Interviewer: What is the target?

Designer: It is a Brassica protein containing the C-terminal domain of the large ribosomal subunit protein bL12. The sequence here may be only one domain of it.

Interviewer: The target sequence is MISTQGMSMGGGKQEGGAGKVEEKKEKTSFDVKLEKFDTAAKIKVIKEVRAFTSLGLKEAKELVEKVPVVIKQGLTKEEANGIIEKIKAVGGVAVME

The starting binder, an 85-residue minibinder, is SNEDDAMDIVNDMVEQDDPDLGDLIGDIGVAIGAVPHADFFEKYRDLYKNAKSRKERRAILLDFREKFRKIAAEVKAARAAAANQ

Predicted structure:
């Protein structure tokens, strides 16, 4: 009988709704994932990716060919949004993670 | 412009001279929308991919770059002329 009090009562325990943990982690570091791009835009996407990763041409080409792929990590929210907007402007789709 | 971005890529390809970059030749053609020149881009992509030595690949790429300059100028001029219509 004893274990019922500690587990199923919900008295001094956390509530069963754990959704708040899932919703409210304060992120201070963000990643940008390249999802896809128009074939006609591939050259421009490569150039944009090179600009913010400092990768060589081969490395940037190989990276963007792996879509969906994380292309930059450890960004502020503002930095990540800026990159996403630049990729969108040239025919790519990128998301913040 | 699309043509300027493509020329930058071609120049970088010449500097790196890497066999794995051959598919970019086709991507360059698509990027500038050079429909009358599609056979040119396919030819050079195939030549580059089938080359058997670094020396041969570099020769192909230098020849491609020289001819591509002319095509890029033509496409850019045609786009500018159409915009004035």
């Amino acid at each position: 009988m004893i274990s019922t009090q500690g587990m199923s009562m919900g008295g001094g325990k956390q509530e069963g709704g754990a959704g708040k943990v899932e919703e409210k982690k304060e992120k201070t570091s963000f990643d940008v994932k390249l999802e896809k791009f128009d074939t006609a835009a591939k050259i421009k996407v490569i150039k944009e990716v090179r600009a913010f990763t400092s990768l060589g041409l081969k490395e940037a080409k190989e990276l963007v060919e792996k879509v969906p792929v994380v292309i930059k990590q450890g960004l502020t929210k503002e930095e990540a949004n800026g990159i996403i907007e630049k990729i969108k402007a040239v025919g790519g789709v990128a998301v913040m993670e | 412009s699309n043509e300027d971005d493509a020329m930058d890529i071609v120049n970088d390809m010449v500097e790196q001279d890497d066999p794995d970059l051959g598919d970019l030749i086709g991507d360059i053609g698509v990027a500038i929308g050079a429909v009358p020149h599609a056979d040119f881009f396919e030819k050079y992509r195939d030549l580059y991919k089938n080359a058997k030595s670094r020396k041969e690949r570099r020769a192909i790429l230098l020849d491609f770059r020289e001819k591509f300059r002319k095509i890029a100028a033509e496409v850019k001029a045609a786009r500018a002329a159409a915009a004035n219509q």

Where do they meet?

Designer: On a helical patch of the target, where hydrophobic I43, I46 and L57, along with T39 and A40, lie among positively charged K42, K44, K47, R50, K58 and K61. The binder faces it with helices 1 and 2. All structures here are predictions, and every effect on binding is computed from them rather than measured.

Interviewer: Start with I9M. Binder I9, on helix 1, rests against target I43, K47 and L57.

Designer: Predicted binding is about the same, so the starting design remains the incumbent, the best so far. M9 touches target I43 and I46 instead, and binder D5 stops packing against K47. Flexible methionine seems to trade one set of hydrophobic contacts for a comparable one.

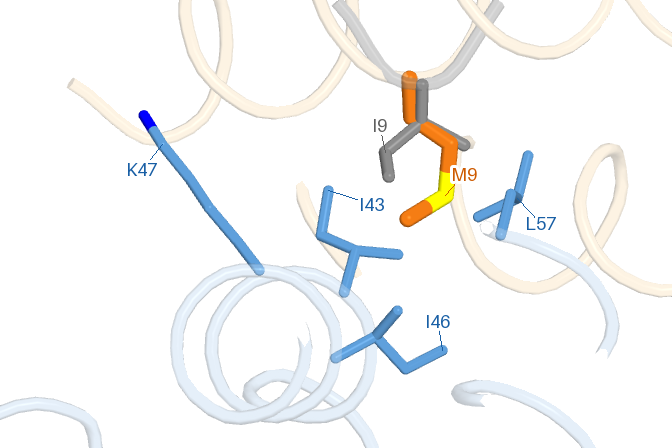
I9M beside target I43, I46, K47 and L57, with the old side chain gray, the new one orange and target residues blue. Throughout, dashed lines are the polar contacts of just the one model drawn; a bond that most other predictions lack is treated as absent in the text.

Interviewer: What about D12Q/A31D? Binder D12 forms a salt bridge with target R50 and touches L57, while A31, on helix 2, lies against I43.

Designer: The variant is far less likely to bind, by the model, and is dropped. No reliable pose emerges. Putting a charge against hydrophobic I43 is probably costly, but the salt bridge is removed too, so the causes can't be separated.

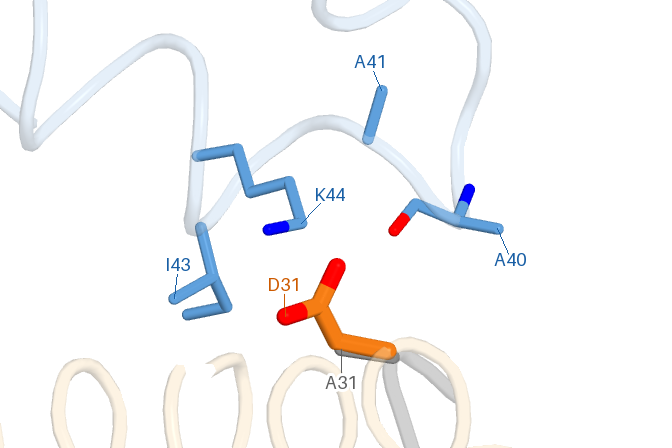
A31D laid onto the earlier design's pose, near target A40, A41, I43 and K44.

Interviewer: And A31L, replacing that same small contact with target I43?

Designer: That is a predicted gain, and it becomes the incumbent. Binder L31 reaches both I43 and K44 of the target. Leucine probably covers hydrophobic surface that alanine leaves open, including the carbon stretch of the lysine side chain.

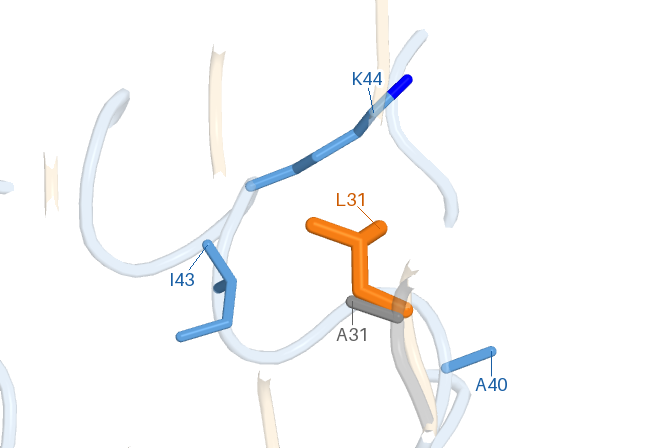
A31L with target A40, I43 and K44.

Interviewer: Now D12W/L24A. Binder D12 pairs with target R50, and L24, on helix 2, sits against L57 and K61.

Designer: Predicted binding is much weaker, so neither mutation stays. The binder has no convincing placement. Tryptophan brings bulk without the charge that suits R50, and alanine removes much of a hydrophobic contact. Either could be responsible.

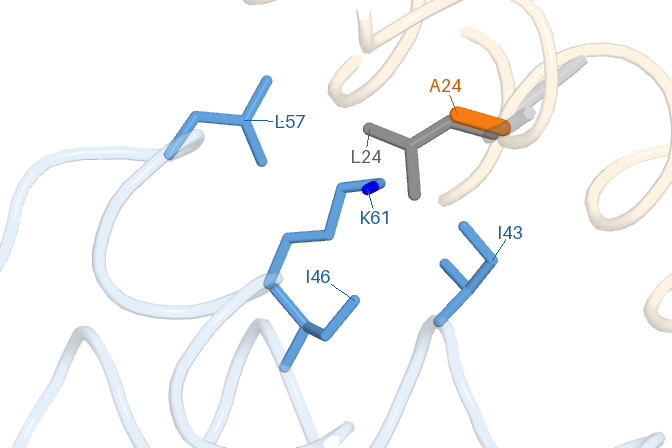
L24A laid onto the earlier design's pose, near target I43, I46, L57 and K61.

Interviewer: How does I9R/L24H fare? Binder I9 contacts target I43, K47 and L57, and L24 contacts L57 and K61.

Designer: It brings a large predicted loss and is set aside. Again the pose is uncertain. Both mutations put polar groups into the hydrophobic middle, and arginine adds positive charge facing an already positive surface, though their separate effects are unknown.

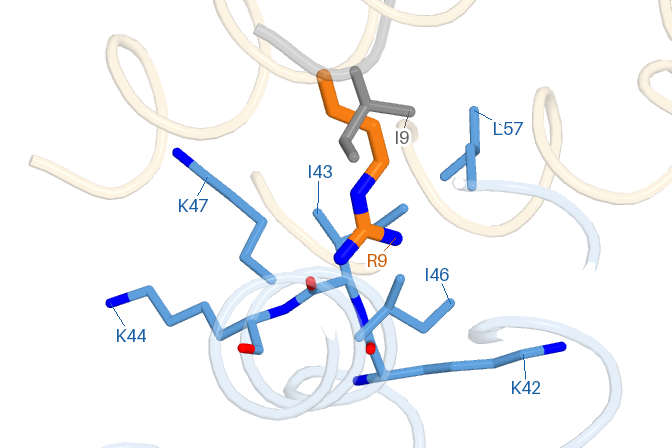
I9R laid onto the earlier design's pose, near target residues including I43, K47 and L57.

Interviewer: Take L31Q. The binder's leucine lies against target I43 and K44.

Designer: By the model, this variant is much less likely to bind, and leucine stays. Q31 still touches both residues. Since glutamine is of similar size, the likely problem is its polar amide, which gives up contact with water to sit against an isoleucine that cannot hydrogen-bond with it.

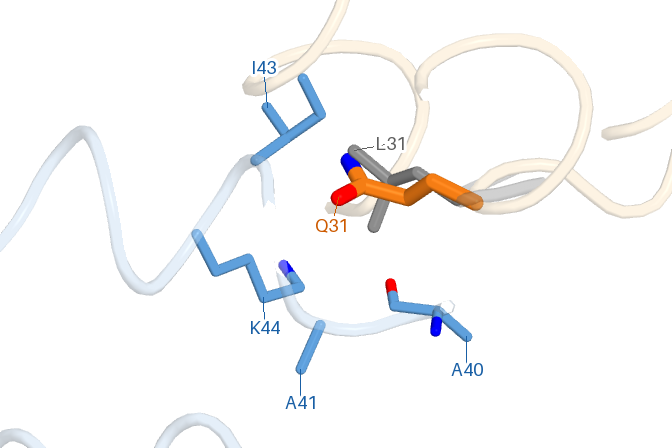
L31Q with target A40, A41, I43 and K44.

Interviewer: What happens with I28H/L31V? In the incumbent, both helix 2 residues touch target I43, and L31 also touches K44.

Designer: Predicted binding weakens sharply, and the incumbent holds. Binder H28 only grazes I43, while V31 keeps the leucine's partners. Histidine's polarity may cost hydrophobic contact, and valine is shorter and less suited to a helix, so both may contribute.

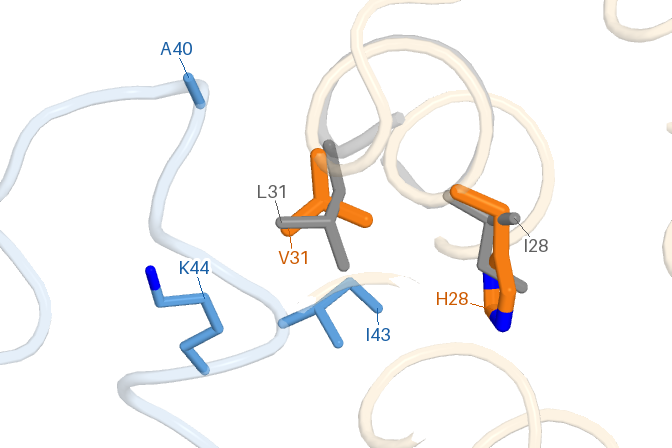
L31V and I28H with target A40, I43 and K44.

Interviewer: Consider D27E. Binder D27, on helix 2, packs against target K42 and I43 and forms a salt bridge with K42.

Designer: The predicted loss is large, so aspartate is retained. E27 keeps the same packing partners and the salt bridge, so the contacts don't explain it. Perhaps the extra carbon makes the fit awkward.

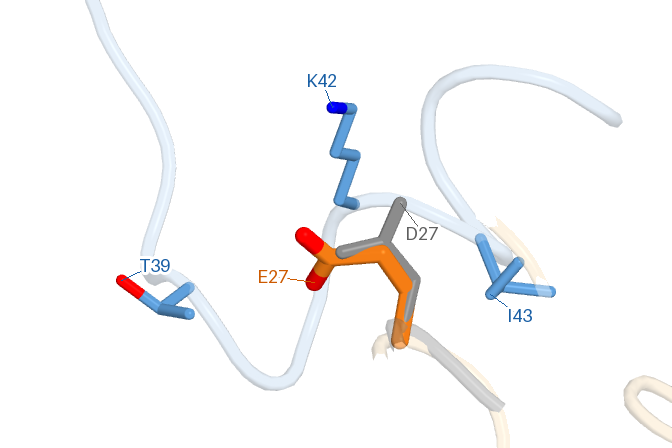
D27E with target T39, K42 and I43.

Interviewer: And D12Q/L31F? Binder D12 has its salt bridge to target R50, and L31 its packing against I43 and K44.

Designer: Predicted binding is essentially unchanged, and the incumbent stays. Q12 hydrogen-bonds to R50, and F31 keeps the leucine's partners. Binder D5 gains a salt bridge to target K44 and D20 packs against K58, while N2 loses its hydrogen bond to K44. The two mutations could offset each other, but tolerance of Q12 here points toward A31D as the trouble in D12Q/A31D.

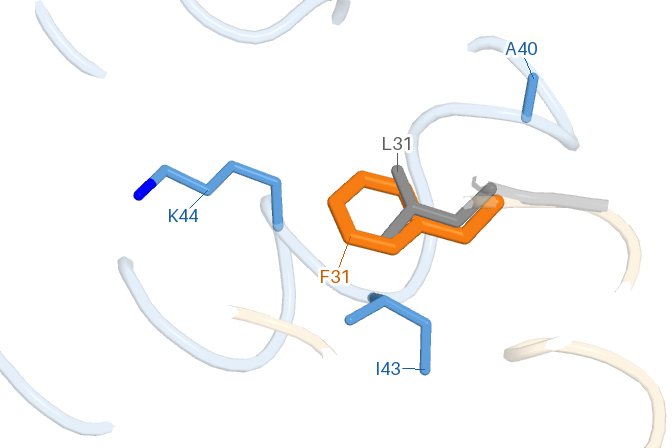
L31F with target A40, I43 and K44.

Interviewer: What of I28V/V30E? Binder I28 touches target I43, and V30, also on helix 2, touches A40.

Designer: This one is far less likely to bind, by the model, and isn't kept. V28 still meets I43, but E30 only brushes T39 and A40. Binder D23 comes near target E65, a like charge, and binder D5 and D8 lose packing against K44 and K47, respectively. The pair may loosen the hydrophobic fit and shift the binder.

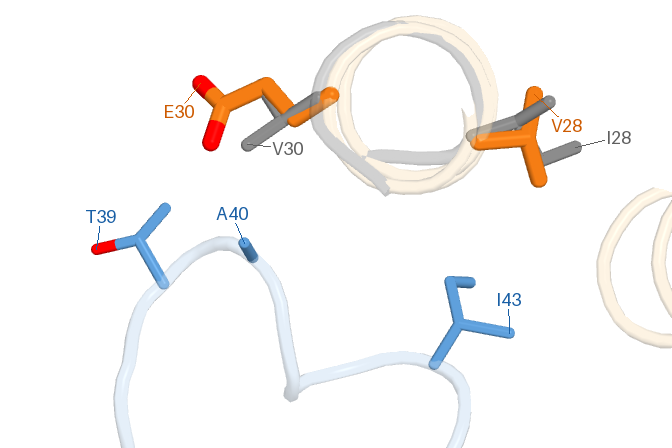
V30E and I28V with target T39, A40 and I43.

Interviewer: Try D5E. Binder D5, on helix 1, lies against target K44 and K47, with a salt bridge to K47.

Designer: Much weaker predicted binding rules it out. E5 touches K47 without the salt bridge and no longer packs against K44. Binder D8 also loses packing against K47, and I28 against I43. The longer side chain probably misplaces the charge and disturbs its neighbours.

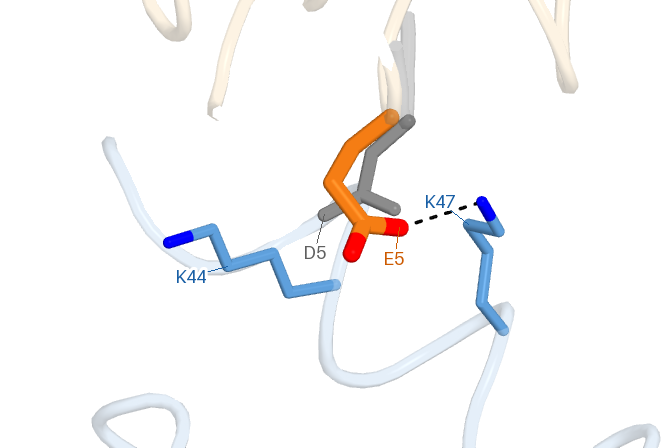
D5E with target K44 and K47.

Interviewer: What does L24G do, given the binder leucine's contacts with target L57 and K61?

Designer: It causes a large predicted loss, so L24 remains. No dependable pose is found. This mutation stands alone, so it shows that the position matters. Glycine removes the packing side chain and may also destabilize helix 2.

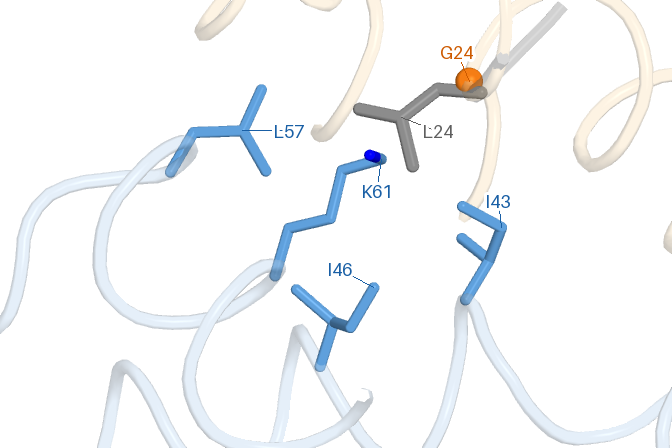
L24G laid onto the earlier design's pose, near target I43, I46, L57 and K61.

Interviewer: Now I9M/M13L, both on helix 1. Binder I9 meets target I43, K47 and L57, while M13 just skims L57.

Designer: Predicted binding is stronger, and both mutations join A31L in the new incumbent. M9 contacts I43 and L57, and both L13 and binder loop residue Q16 now pack against L57, although binder D5 and D8 lose packing against K47. Better coverage of L57 is the likely reason. I9M alone made no difference in the starting design, which suggests L13 or the combination, but M13L isn't tested by itself.

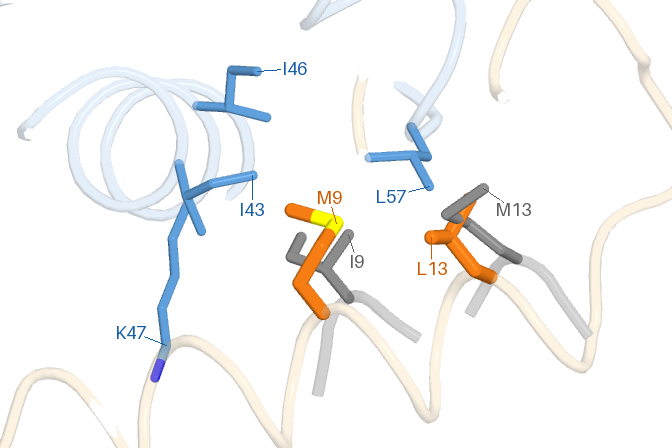
I9M and M13L with target I43, I46, K47 and L57.

Interviewer: How about V30K/E66K? Binder V30 touches target T39 and A40, and E66, on helix 4, has no consistent target contact.

Designer: There is no clear predicted gain or loss, so neither is adopted. K30 touches only T39, and K66 stays out of the interface. Position 30 may lie far enough toward the edge for lysine to pack with its carbon chain and leave its charge in water.

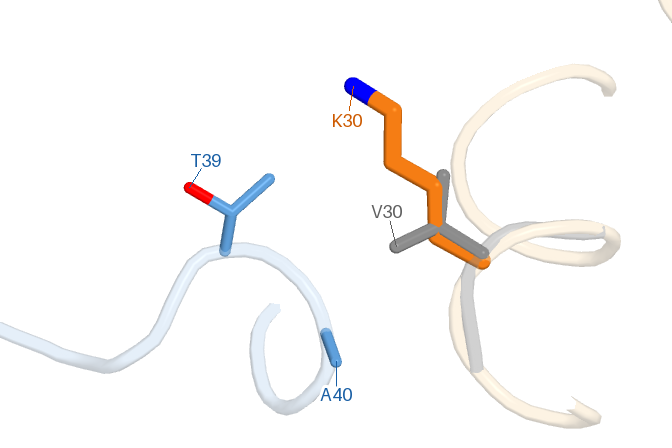
V30K with target T39 and A40.

Interviewer: And P36K/R58K? The binder's P36 is in a loop and its R58 on helix 4, neither in steady contact with the target.

Designer: The variant is about as likely to bind, by the model, and the incumbent stands. Neither lysine makes a lasting contact, which probably explains the lack of effect.

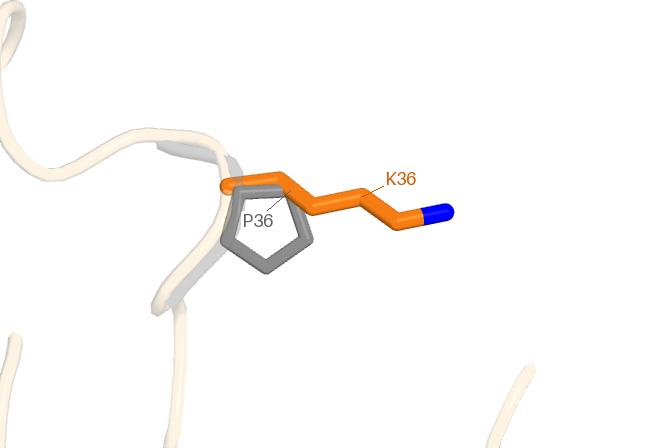
P36K, with no target residue close enough to be drawn.

Interviewer: Take N2E/D27Q. Binder N2, on helix 1, hydrogen-bonds to target K44. D27 packs against K42 and I43, with its salt bridge to K42.

Designer: Predicted binding is weaker, and the pair is discarded. E2 packs against K44 and forms a salt bridge with it, while Q27 keeps its packing but loses the bridge to K42. The new charge pair may not repay the lost one, though neither mutation is isolated.

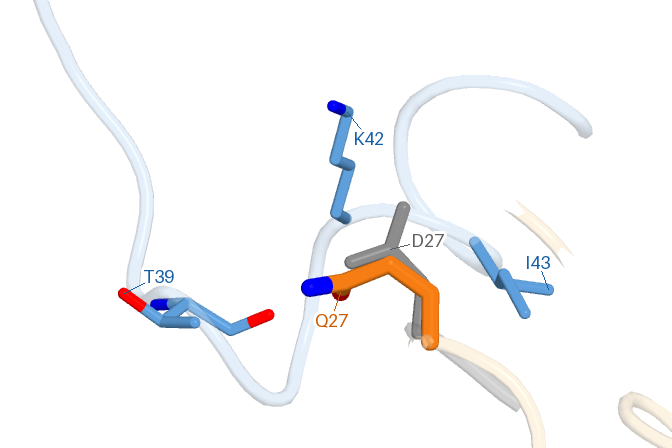
D27Q with target T39, K42 and I43.

Interviewer: What about L21E/L24E? Both binder leucines sit on helix 2 against target L57, with L21 also touching K58 and L24 touching K61.

Designer: The result is a large predicted loss, and the leucines stay. The model cannot place this binder with confidence. Although lysines are nearby, the glutamates would also have to cover L57, and burying charge there probably costs more than salt bridges could return.

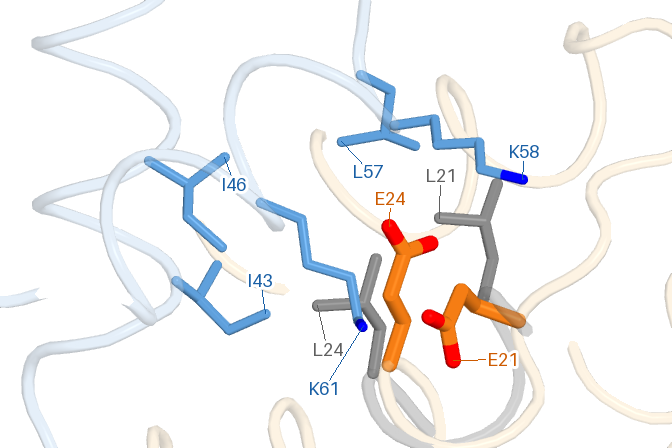
L24E and L21E laid onto the earlier design's pose, near target residues including L57, K58 and K61.

Interviewer: And D20Y/D27Y? On helix 2, binder D20 forms a salt bridge with target K58, and D27 forms one with K42 while also touching I43.

Designer: By the model it is far less likely to bind, so the incumbent is kept. Neither tyrosine holds a steady contact with the target. Replacing compact acids with bulky neutral rings removes the charge pairing and may push the helix out of place.

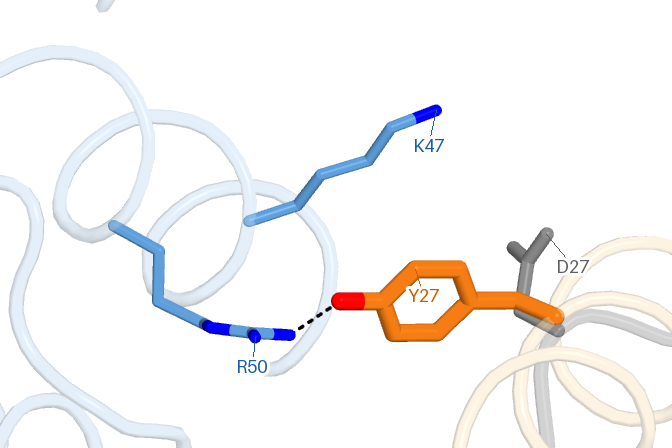
D27Y, with the old binder laid onto the new pose, near target K47 and R50.

Interviewer: Which design is best overall?

Designer: The one carrying I9M/M13L/A31L. Its predicted binding is much stronger than the starting design's, and its interface is modelled with confidence.

Its sequence is SNEDDAMDMVNDLVEQDDPDLGDLIGDIGVLIGAVPHADFFEKYRDLYKNAKSRKERRAILLDFREKFRKIAAEVKAARAAAANQ

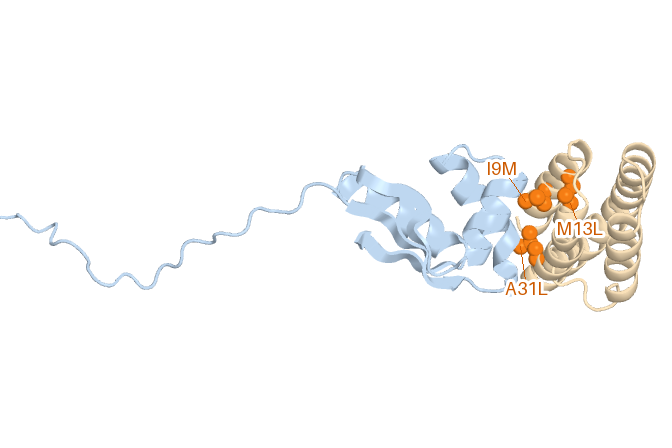
The final complex, with the target pale blue, the binder pale orange and side chains that differ from the start as orange spheres.

Interviewer: So what does this target want from a binder?

Designer: The predictions favor hydrophobic coverage of target I43 and L57. Binder M9 spans both, I28 and L31 cover I43, and L13, L21 and L24 gather around L57. Leucine at 31 is favored over alanine or glutamine, with phenylalanine possibly tolerated.

Around that centre, they favor acids facing the target's positive charges: binder D5 and D8 at K47, D12 at R50, D18 and D20 at K58, and D27 at K42. Length matters as well as charge, since aspartate is favored over glutamate at 5 and 27. There appears to be some freedom for glutamine at 12 and lysine at 30, each seen only alongside another mutation.

The predictions argue against polar or charged side chains in the hydrophobic centre, against shrinking binder L24, and against trading away the acids at binder 20 and 27 for bulky neutral rings.